The target is a 2Fe-2S ferredoxin-type domain-containing protein from Mycolicibacterium. The site consists mostly of loops, along with a short helix and two strand residues.

Target sequence: MGALGRLRRLVARDDGTPPATPRIPEFTVYLDRSQRELAVAQDVSVLEAIEAAGVEAPNSCRNGICGSCETRIISGAPVHRDWYLDDEQRRSGAVMTICVSRAEPGSHLVLDL

The binder is an antibody Fv, which starts as: VH: QVQLVQSGAEVKKPGSSVKVSCKASGGIFDDPLTSWVRQAPGQGLEWMGWIIPISGSTNYAQKFQGRVIITADESSNTAYMELNSLKSEDTAVYYCAKLVRIYVRGGSYGTSQRGIIWGQGTMVTVSS VL: DIVLTQTPLSLPVSLGDQASISCRSSQSLVSSSGNTWLHWYLQKPGQSPKLLIYKVSNLFSGVPDRFSGSGSGTDFTLKISRVEAEDLGVYFCSQLSSDLRLTFGAGTKLELK

The predicted pose of the binder on its target:
């Protein structure tokens, strides 16, 4: 029984109704200072997932332009979608703009939040 | 080569409206922000507002709130600025400016720097 | 609102001189992440502004290395090590707020003595 099968069993109704199709997270994020593990769905930004968990994170424009949501990466590789960082910062993997940037599907980030 | 081409010069009467277009051409990948800035003769640069074309979200300088409407047509890569209730003080060159990421044919995506490029300007003269 | 104050407003030079232009912000421009959206433009007569330096000190593509930018917090400087005829015109500093509002300095006219 795979992990997907267990998720379907957990949401299944006892009356035999098939469960709703579970959402599979695109990737996961650990917030090191908050000690919170997050799943980030395809249609949800890292910033939105952090806010939904009740953690405060810096932000303003939410479009990857102003740089307010720049966040230090403790580990993991970002997929940059911002307009703020320079090329060296993007190559280093040391920071990301959590309002628009992501990680590879199936991967894991550790953020200094 | 990415260019912003604006509509031609206009002469307007007080109380009328003007709508200036700004069309991006060339090989841009993303266009996340279009800003409108004006410059009266012999004066400095004055920000009017911006639009995020993908969402249609806008923000206007307080001085122009209620008179300016900024729109975008994502399918044609064209932004518009409409200024209503024109006064003689609105005589200026109107510029669009865009954040762009230049797509390099045959090169690695993301190796080109982000650029801020400006249109050629549109002179709007308001006189009786 | 943020006010950018440029000095001098007029800077007469001879070709080959070093030139230095100041831009002072009414508020600190350092974001919580340490980055600063402070740019420098050159506008020649009858032309649109052209980007020279972005984020304080980064030369834009094609800009000669005789241009340099420096500063932090509230005080920023553009320097030209050896002024050439093509450098004449009006220099503007600008900043982008976290809600993407632009502010411009009044300009510095670099002109021949």
């Amino acid at each position: 029984m795979g992990a997907l099968g267990r998720l379907r069993r957990l949401v299944a109704r006892d009356d035999g109704t098939p469960p709703a199709t579970p959402r599979i997270p695109e990737f996961t994020v650990y917030l090191d200072r908050s000690q919170r593990e997050l799943a980030v769905a395809q249609d949800v930004s890292v910033l939105e997932a952090i806010e939904a968990a009740g953690v405060e994170a810096p932000n303003s424009c939410r479009n990857g332009i102003c740089g307010s949501c720049e966040t230090r990466i403790i580990s993991g590789a970002p997929v940059h979608r911002d307009w703020y960082l320079d090329d060296e910062q993007r190559r280093s993997g040391a920071v990301m703009t959590i309002c628009v940037s992501r990680a590879e599907p199936g991967s894991h980030l550790v953020l200094d939040l | 080569q990415v260019q912003l081409v604006q509509s031609g010069a206009e002469v307007k009467k007080p109380g009328s409206s003007v709508k200036v277009s700004c069309k991006a051409s060339g090989g841009i990948f993303d266009d996340p922000l279009t800003s409108w800035v004006r410059q009266a003769p012999g004066q400095g640069l004055e920000w009017m507002g911006w639009i995020i074309p993908i969402s249609g979200s806008t923000n206007y300088a307080q001085k122009f709130q209620g008179r300016v409407i900024i729109t975008a047509d994502e399918s044609s890569n064209t932004a518009y600025m409409e200024l209503n209730s024109l006064k003689s003080e609105d005589t200026a060159v109107y510029y669009c400016a865009k954040l762009v990421r230049i797509y390099v044919r045959g090169g690695s995506y993301g190796t080109s720097q982000r650029g801020i490029i400006w249109g050629q300007g549109t002179m709007v003269t308001v006189s009786s | 609102d943020i006010v950018l104050t440029q000095t001098p407003l007029s800077l007469p030079v001879s070709l080959g001189d070093q030139a230095s232009i100041s831009c002072r912000s009414s508020q600190s421009l350092v974001s919580s992440s340490g980055n600063t959206w402070l740019h420098w433009y050159l506008q020649k007569p009858g032309q649109s502004p052209k980007l020279l330096i972005y984020k304080v000190s980064n030369l834009f593509s094609g800009v000669p290395d005789r241009f340099s930018g420096s500063g932090s917090g509230t005080d920023f400087t553009l320097k030209i090590s050896r002024v050439e005829a093509e450098d004449l015109g009006v220099y503007f500093c600008s900043q982008l707020s976290s809600d993407l509002r632009l502010t411009f300095g009044a300009g510095t006219k670099l002109e021949l003595k």

All structures and binding changes here are computed rather than measured, reflecting how a structure prediction model rates each variant's interface. Numbering is sequential along each chain and follows no antibody scheme. Binder residues are marked heavy-chain or light-chain.

What do light-chain Ser98Ile and Asp99Ser do? In CDR-L3, Ser98 hydrogen-bonds to target Ser60 and the Cys61 backbone and rests against Cys66, while its neighbor only grazes target Ser60.

Prediction: Computed binding goes down, so the starting design stays. The variant cannot be placed reliably on the target. Losing the serine hydroxyl may matter, though the two substitutions are not separated.

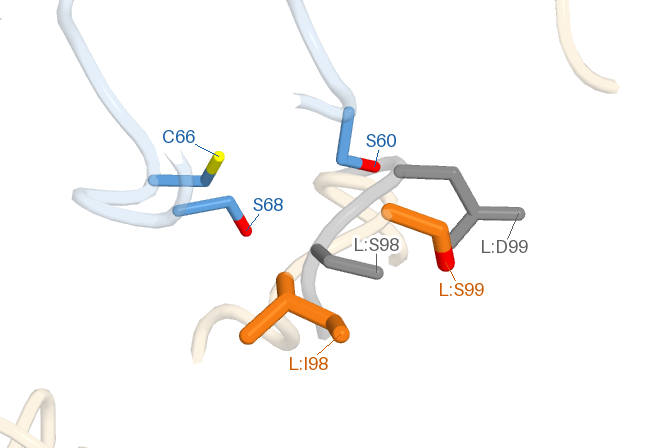
Light-chain Ser98Ile and Asp99Ser, with old side chains in gray, new ones in orange and target Ser60, Cys66 and Ser68 in blue. Only one of the repeated predictions is pictured each time, with dashes for its possible hydrogen bonds; only those that persist from model to model count as bonds in the text.

What about heavy-chain Val100Trp with light-chain Lys55Tyr and Ser98Val? The original valine brushes target Trp83, the lysine bonds to the target's Tyr84 backbone, and the serine holds target Ser60 and Cys61.

Prediction: The calculation strongly disfavors this variant, and it is dropped. No dependable pose emerges. Valine at light-chain 98 again lacks a hydroxyl, but either new aromatic ring could also be responsible.

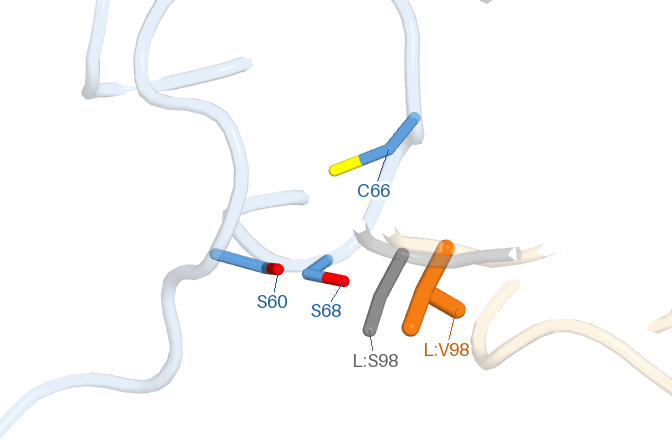
Light-chain Ser98Val beside target Ser60, Cys66 and Ser68.

How do heavy-chain Ser112Leu and light-chain Ser31Gly fare? These serines make only glancing contact with target Asp87 and Tyr84, respectively.

Prediction: The pair is predicted to improve binding and is carried forward. The leucine's backbone bonds to target Asp87, while the glycine still skims target Tyr84. Heavy-chain Arg114 leaves the like charge of target Arg90 and bonds to the Ile65 backbone, although light-chain Lys55 loses its hydrogen bond. The gain may come from the loops settling differently.

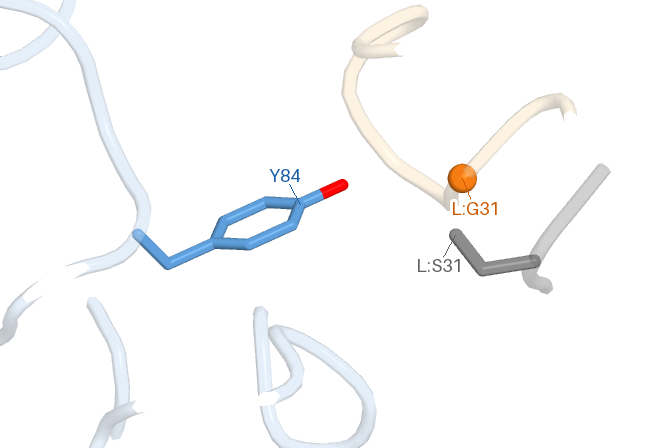
Light-chain Ser31Gly next to target Tyr84.

What happens with heavy-chain Asp30Leu and Val100Leu? The aspartate lies against target Trp83, which the valine scarcely reaches.

Prediction: Computed binding goes down sharply, and neither substitution is kept. Leucine might seem a natural partner for tryptophan, but without a trustworthy pose, the contacts cannot explain the drop.

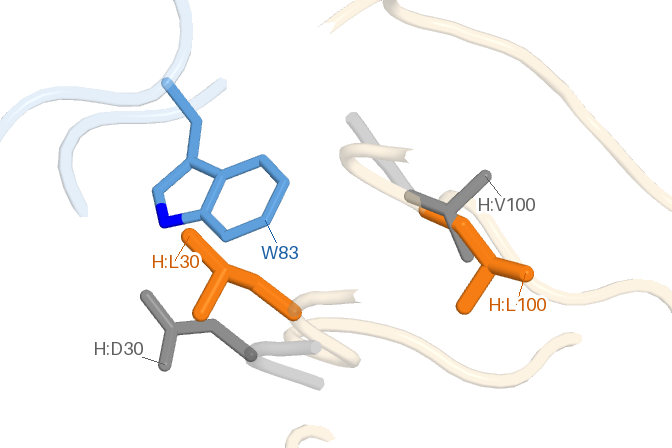
Heavy-chain Asp30Leu and Val100Leu near target Trp83, overlaid on the earlier design's pose.

How does heavy-chain Arg101Tyr do alongside the reversion Leu112Ser? The arginine bonds to the target's Asp82 backbone and leans on Trp83, close to positively charged Arg90. The leucine's backbone bonds to target Asp87.

Prediction: This variant is predicted to bind worse and is set aside. Tyrosine keeps the arginine's contacts and adds a bond to target Arg90. Serine keeps the backbone bond, which therefore does not require leucine, and adds another to target Asp87. However, heavy-chain Leu99 loses contact with target Trp83, which may outweigh the extra bonds.

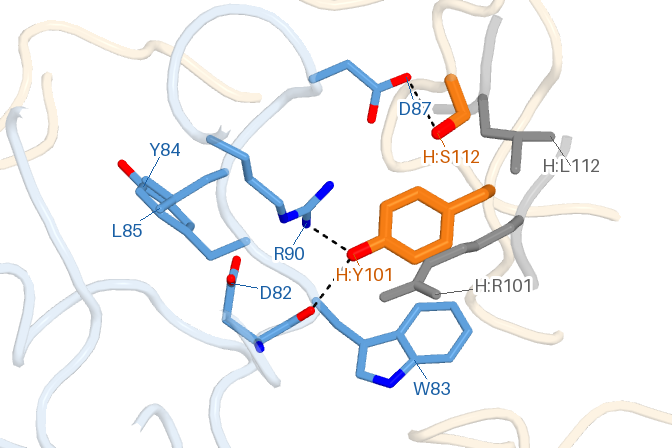
Heavy-chain Arg101Tyr and Leu112Ser among target Asp82, Trp83, Asp87 and Arg90.

What follows from light-chain Asn35Ser and Leu100Pro? The asparagine sits against target Tyr84, bonding to its backbone and to Gln89. The leucine covers target Cys61, Ile65 and Cys66.

Prediction: The pair is predicted to impair binding severely and is discarded. The pose is uncertain, but serine may be too short to bridge the same partners, and proline may distort CDR-L3 while removing nonpolar contact.

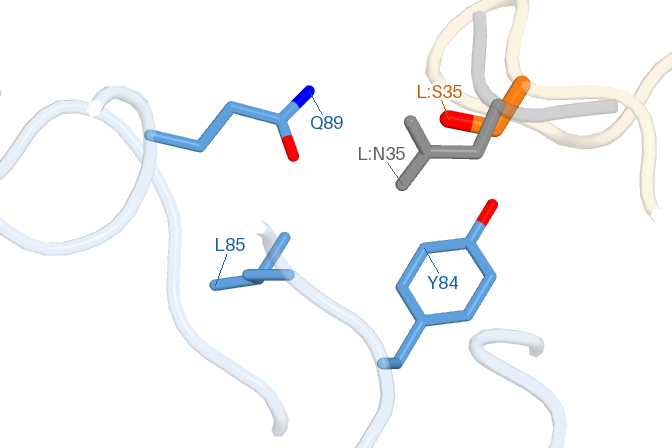
Light-chain Asn35Ser, superimposed on the earlier pose, with target Tyr84, Leu85 and Gln89.

What is the effect of heavy-chain Pro32Trp and Leu99Met? Both original residues touch target Trp83, and the leucine also meets target Ile65.

Prediction: Computed binding falls far below that of the best design so far, which stays. No clear arrangement is found. Possibly tryptophan crowds this patch, or methionine fits it less well than branched leucine.

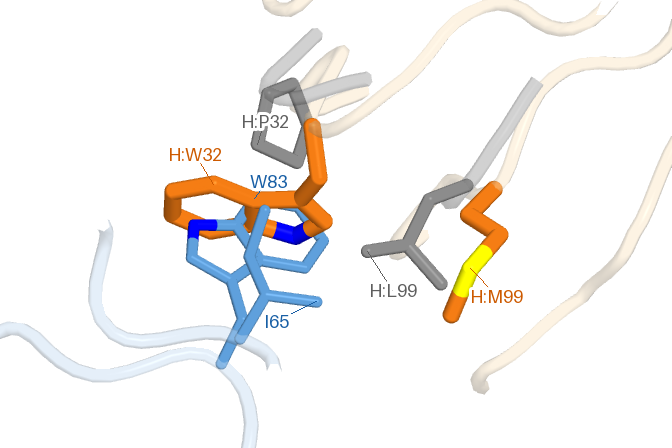
Heavy-chain Pro32Trp and Leu99Met, placed on the earlier pose beside target Ile65 and Trp83.

Where does heavy-chain Leu112Tyr with light-chain Ser33Tyr and Asn35Gly lead? The leucine's backbone bonds to target Asp87, the serine to target Glu70 and Gln89, and the asparagine to target Tyr84 and Gln89.

Prediction: The trio is disfavored by the calculation and is not retained. The binder shifts, leaving heavy-chain Tyr112 without a steady partner. Light-chain Tyr33 lies against target Glu70 and Thr71, and the glycine makes just a backbone bond to target Tyr84. A thinner hydrogen-bond network is a plausible cause.

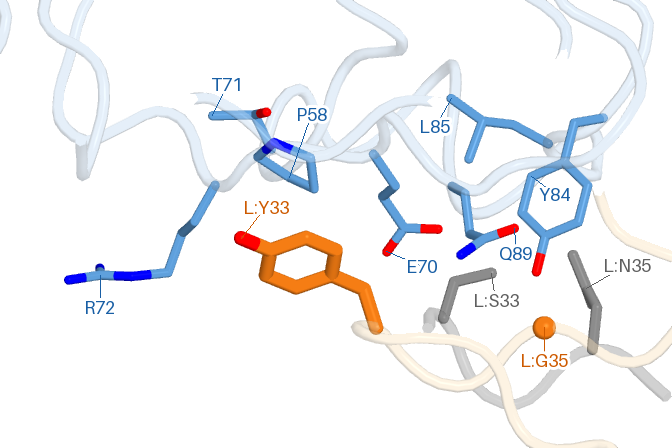
Light-chain Ser33Tyr and Asn35Gly with target Glu70, Thr71, Tyr84 and Gln89.

How do heavy-chain Leu99Arg and light-chain Ser33Asp compare with the best design so far? The leucine spans target Ile65 and Trp83, and the serine bonds to target Glu70 and Gln89.

Prediction: This variant is predicted to bind far worse and is dropped. It has no reliable pose. Arginine would bring charge to a nonpolar patch and aspartate would face a glutamate, so either could be costly.

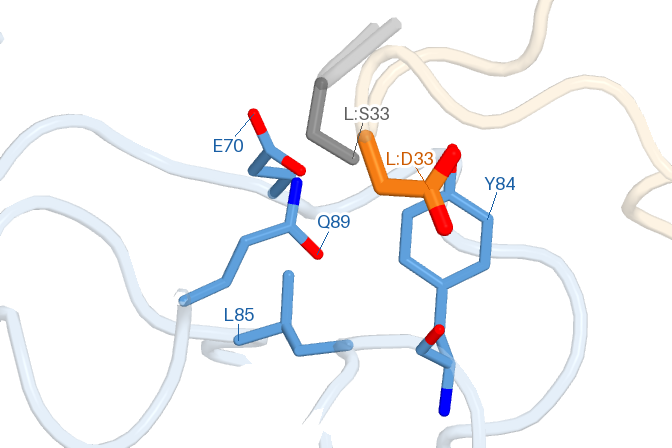
Light-chain Ser33Asp, overlaid on the earlier pose near target Glu70, Tyr84 and Gln89.

What comes of heavy-chain Tyr109Arg, Gln113Asp and Arg114Ser, all in CDR-H3? The tyrosine has no consistent contact, the glutamine grazes target Asp86, and the original arginine bonds to the backbones of target Ile65 and Trp83.

Prediction: Computed binding goes up greatly, and all three are kept. Heavy-chain Ser114 nestles against target Trp83 and bonds to its backbone, the aspartate meets target Asp86, and the new arginine finds no steady partner. Light-chain Trp37 regains its starting contacts with target Ile65, while the backbone of heavy-chain Leu112 switches from target Asp87 to Arg90. The smaller serine may make room for closer packing, but no variant isolates its contribution.

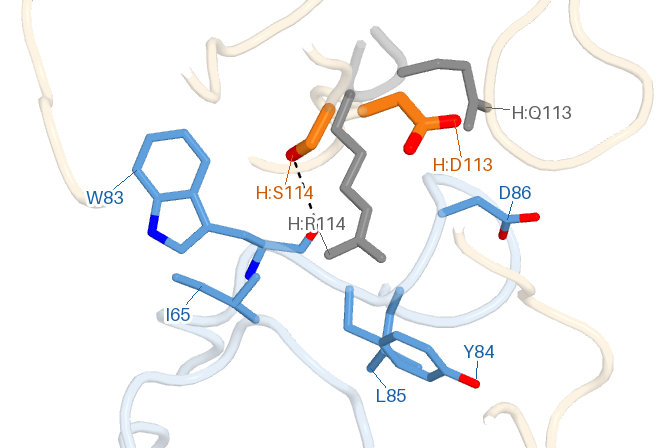
Heavy-chain Arg114Ser and Gln113Asp with target Ile65, Trp83, Tyr84 and Asp86.

What do heavy-chain Val104Arg and light-chain Ser32Ile change? The valine makes no lasting target contact, and the serine hydrogen-bonds to target Glu70.

Prediction: The calculation favors this pair, which joins the best design so far. The arginine forms salt bridges with target Asp86 and Glu88. The isoleucine presses against target Glu70 and bonds to it through its own backbone, and heavy-chain Leu112 pairs backbones with target Asp87. Matching the acidic patch with positive charge probably helps, perhaps offsetting heavy-chain Asp113, now close to the like charge of target Asp86.

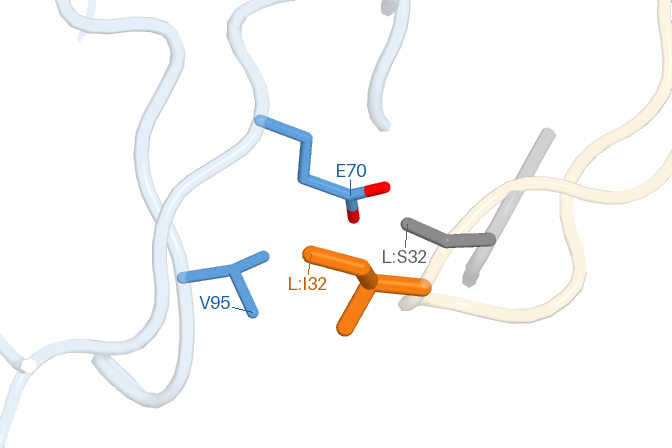
Light-chain Ser32Ile beside target Glu70 and Val95.

What if heavy-chain Arg101Tyr comes with light-chain Gly31Tyr? The arginine still contacts target Asp82 and Trp83, while the glycine lightly touches target Glu70 and Tyr84.

Prediction: These substitutions are predicted to impair binding and are left behind. The pose shifts, with light-chain Tyr31 against target Gly67, Glu70 and Tyr84, and heavy-chain Tyr101 bonded to the target's Trp83 backbone. The salt bridge to target Asp86 disappears, and heavy-chain Leu99 loses both packing partners. Both Arg101Tyr variants part that leucine from target Trp83, suggesting a shared cost.

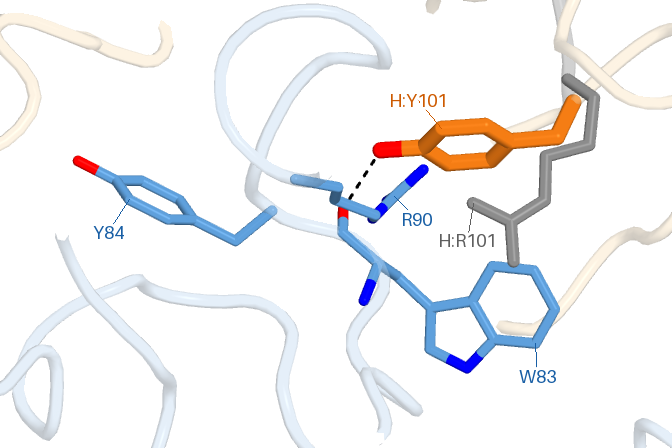
Heavy-chain Arg101Tyr with target Trp83, Tyr84 and Arg90, the old binder laid onto the new pose.

How does the design respond to heavy-chain Leu99Lys and Ser114Gly? The leucine contacts target Ile65 and Trp83, and the serine touches that tryptophan and bonds to its backbone.

Prediction: Computed binding goes down steeply, so both are rejected. Lysine preserves the packing and even bonds to the target's Trp83 backbone, but glycine makes no steady contact, and several CDR-H3 contacts with target Asp86 and Asp87 vanish. Burying a charge or loosening the loop could explain the result.

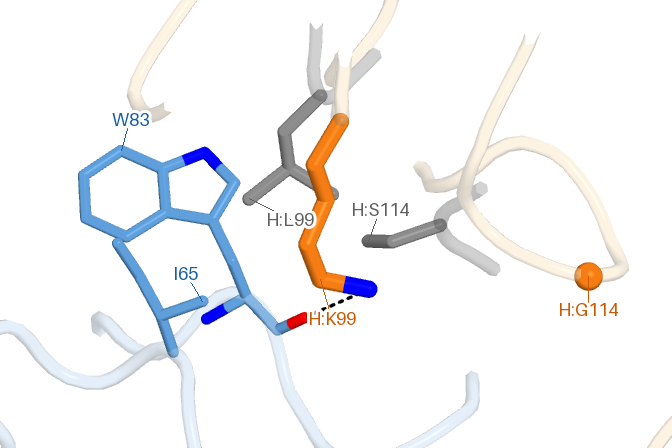
Heavy-chain Leu99Lys and Ser114Gly near target Ile65 and Trp83.

What about light-chain Ser33Asn and Asn35Phe? The serine bonds to target Glu70 through both backbone and side chain, and the original asparagine bonds to target Tyr84 and Gln89.

Prediction: The variant is heavily disfavored by the calculation and is not adopted. The new asparagine keeps a side-chain bond to target Glu70, but the backbone bonds from light-chain 32 and 33 are gone. Phenylalanine rests on target Tyr84 and Asp86, yet can hydrogen-bond only through its backbone. Added bulk seems a poor trade for these polar contacts.

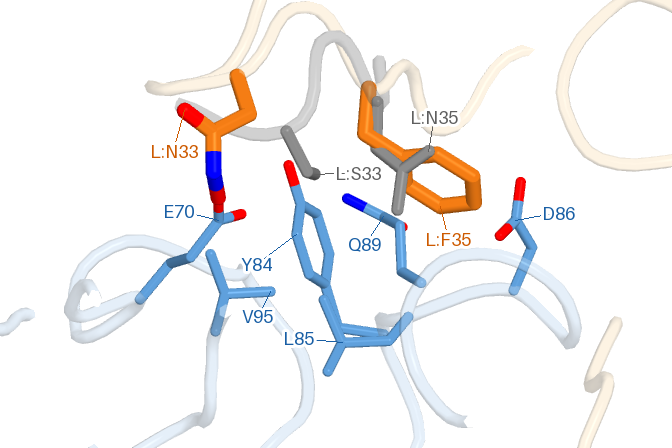
Light-chain Ser33Asn and Asn35Phe with target Glu70, Tyr84, Asp86 and Gln89.

The best design overall carries heavy-chain Val104Arg, Tyr109Arg, Ser112Leu, Gln113Asp and Arg114Ser, plus light-chain Ser31Gly and Ser32Ile. It is predicted to bind far better than the start, with a confidently modelled interface.

Final sequence: VH: QVQLVQSGAEVKKPGSSVKVSCKASGGIFDDPLTSWVRQAPGQGLEWMGWIIPISGSTNYAQKFQGRVIITADESSNTAYMELNSLKSEDTAVYYCAKLVRIYRRGGSRGTLDSGIIWGQGTMVTVSS VL: DIVLTQTPLSLPVSLGDQASISCRSSQSLVGISGNTWLHWYLQKPGQSPKLLIYKVSNLFSGVPDRFSGSGSGTDFTLKISRVEAEDLGVYFCSQLSSDLRLTFGAGTKLELK

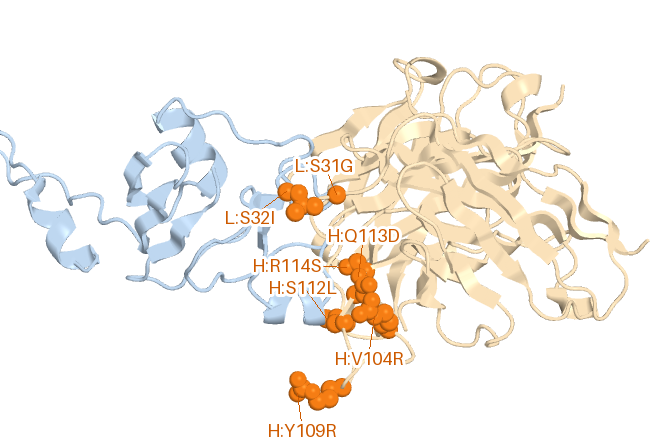
The final complex, with the target in pale blue, the binder in pale orange and side chains that differ from the start as orange spheres.

Because the substitutions come in groups, lessons about single positions remain inferences. The predictions favor nonpolar cover over target Ile65, Cys66, Trp83 and Tyr84, supplied by heavy-chain Pro32 and Leu99 and light-chain Trp37 and Leu100. Around it, they favor small hydrogen-bonding side chains: light-chain Ser98 for target Ser60, light-chain Ser33 for target Glu70, light-chain Asn35 for target Tyr84 and Gln89, and heavy-chain Ser114 for the target's Trp83 backbone. Arginine suits heavy-chain 101, beside target Asp82 and Trp83, and heavy-chain 104, facing target Asp86 and Glu88.

The predictions disfavor variants that replace heavy-chain Leu99, enlarge heavy-chain Val100 or put tyrosine at heavy-chain 101. They likewise argue against nonpolar residues at light-chain 98, and against trading the hydrogen bonds at light-chain 33 and 35 for aromatic bulk.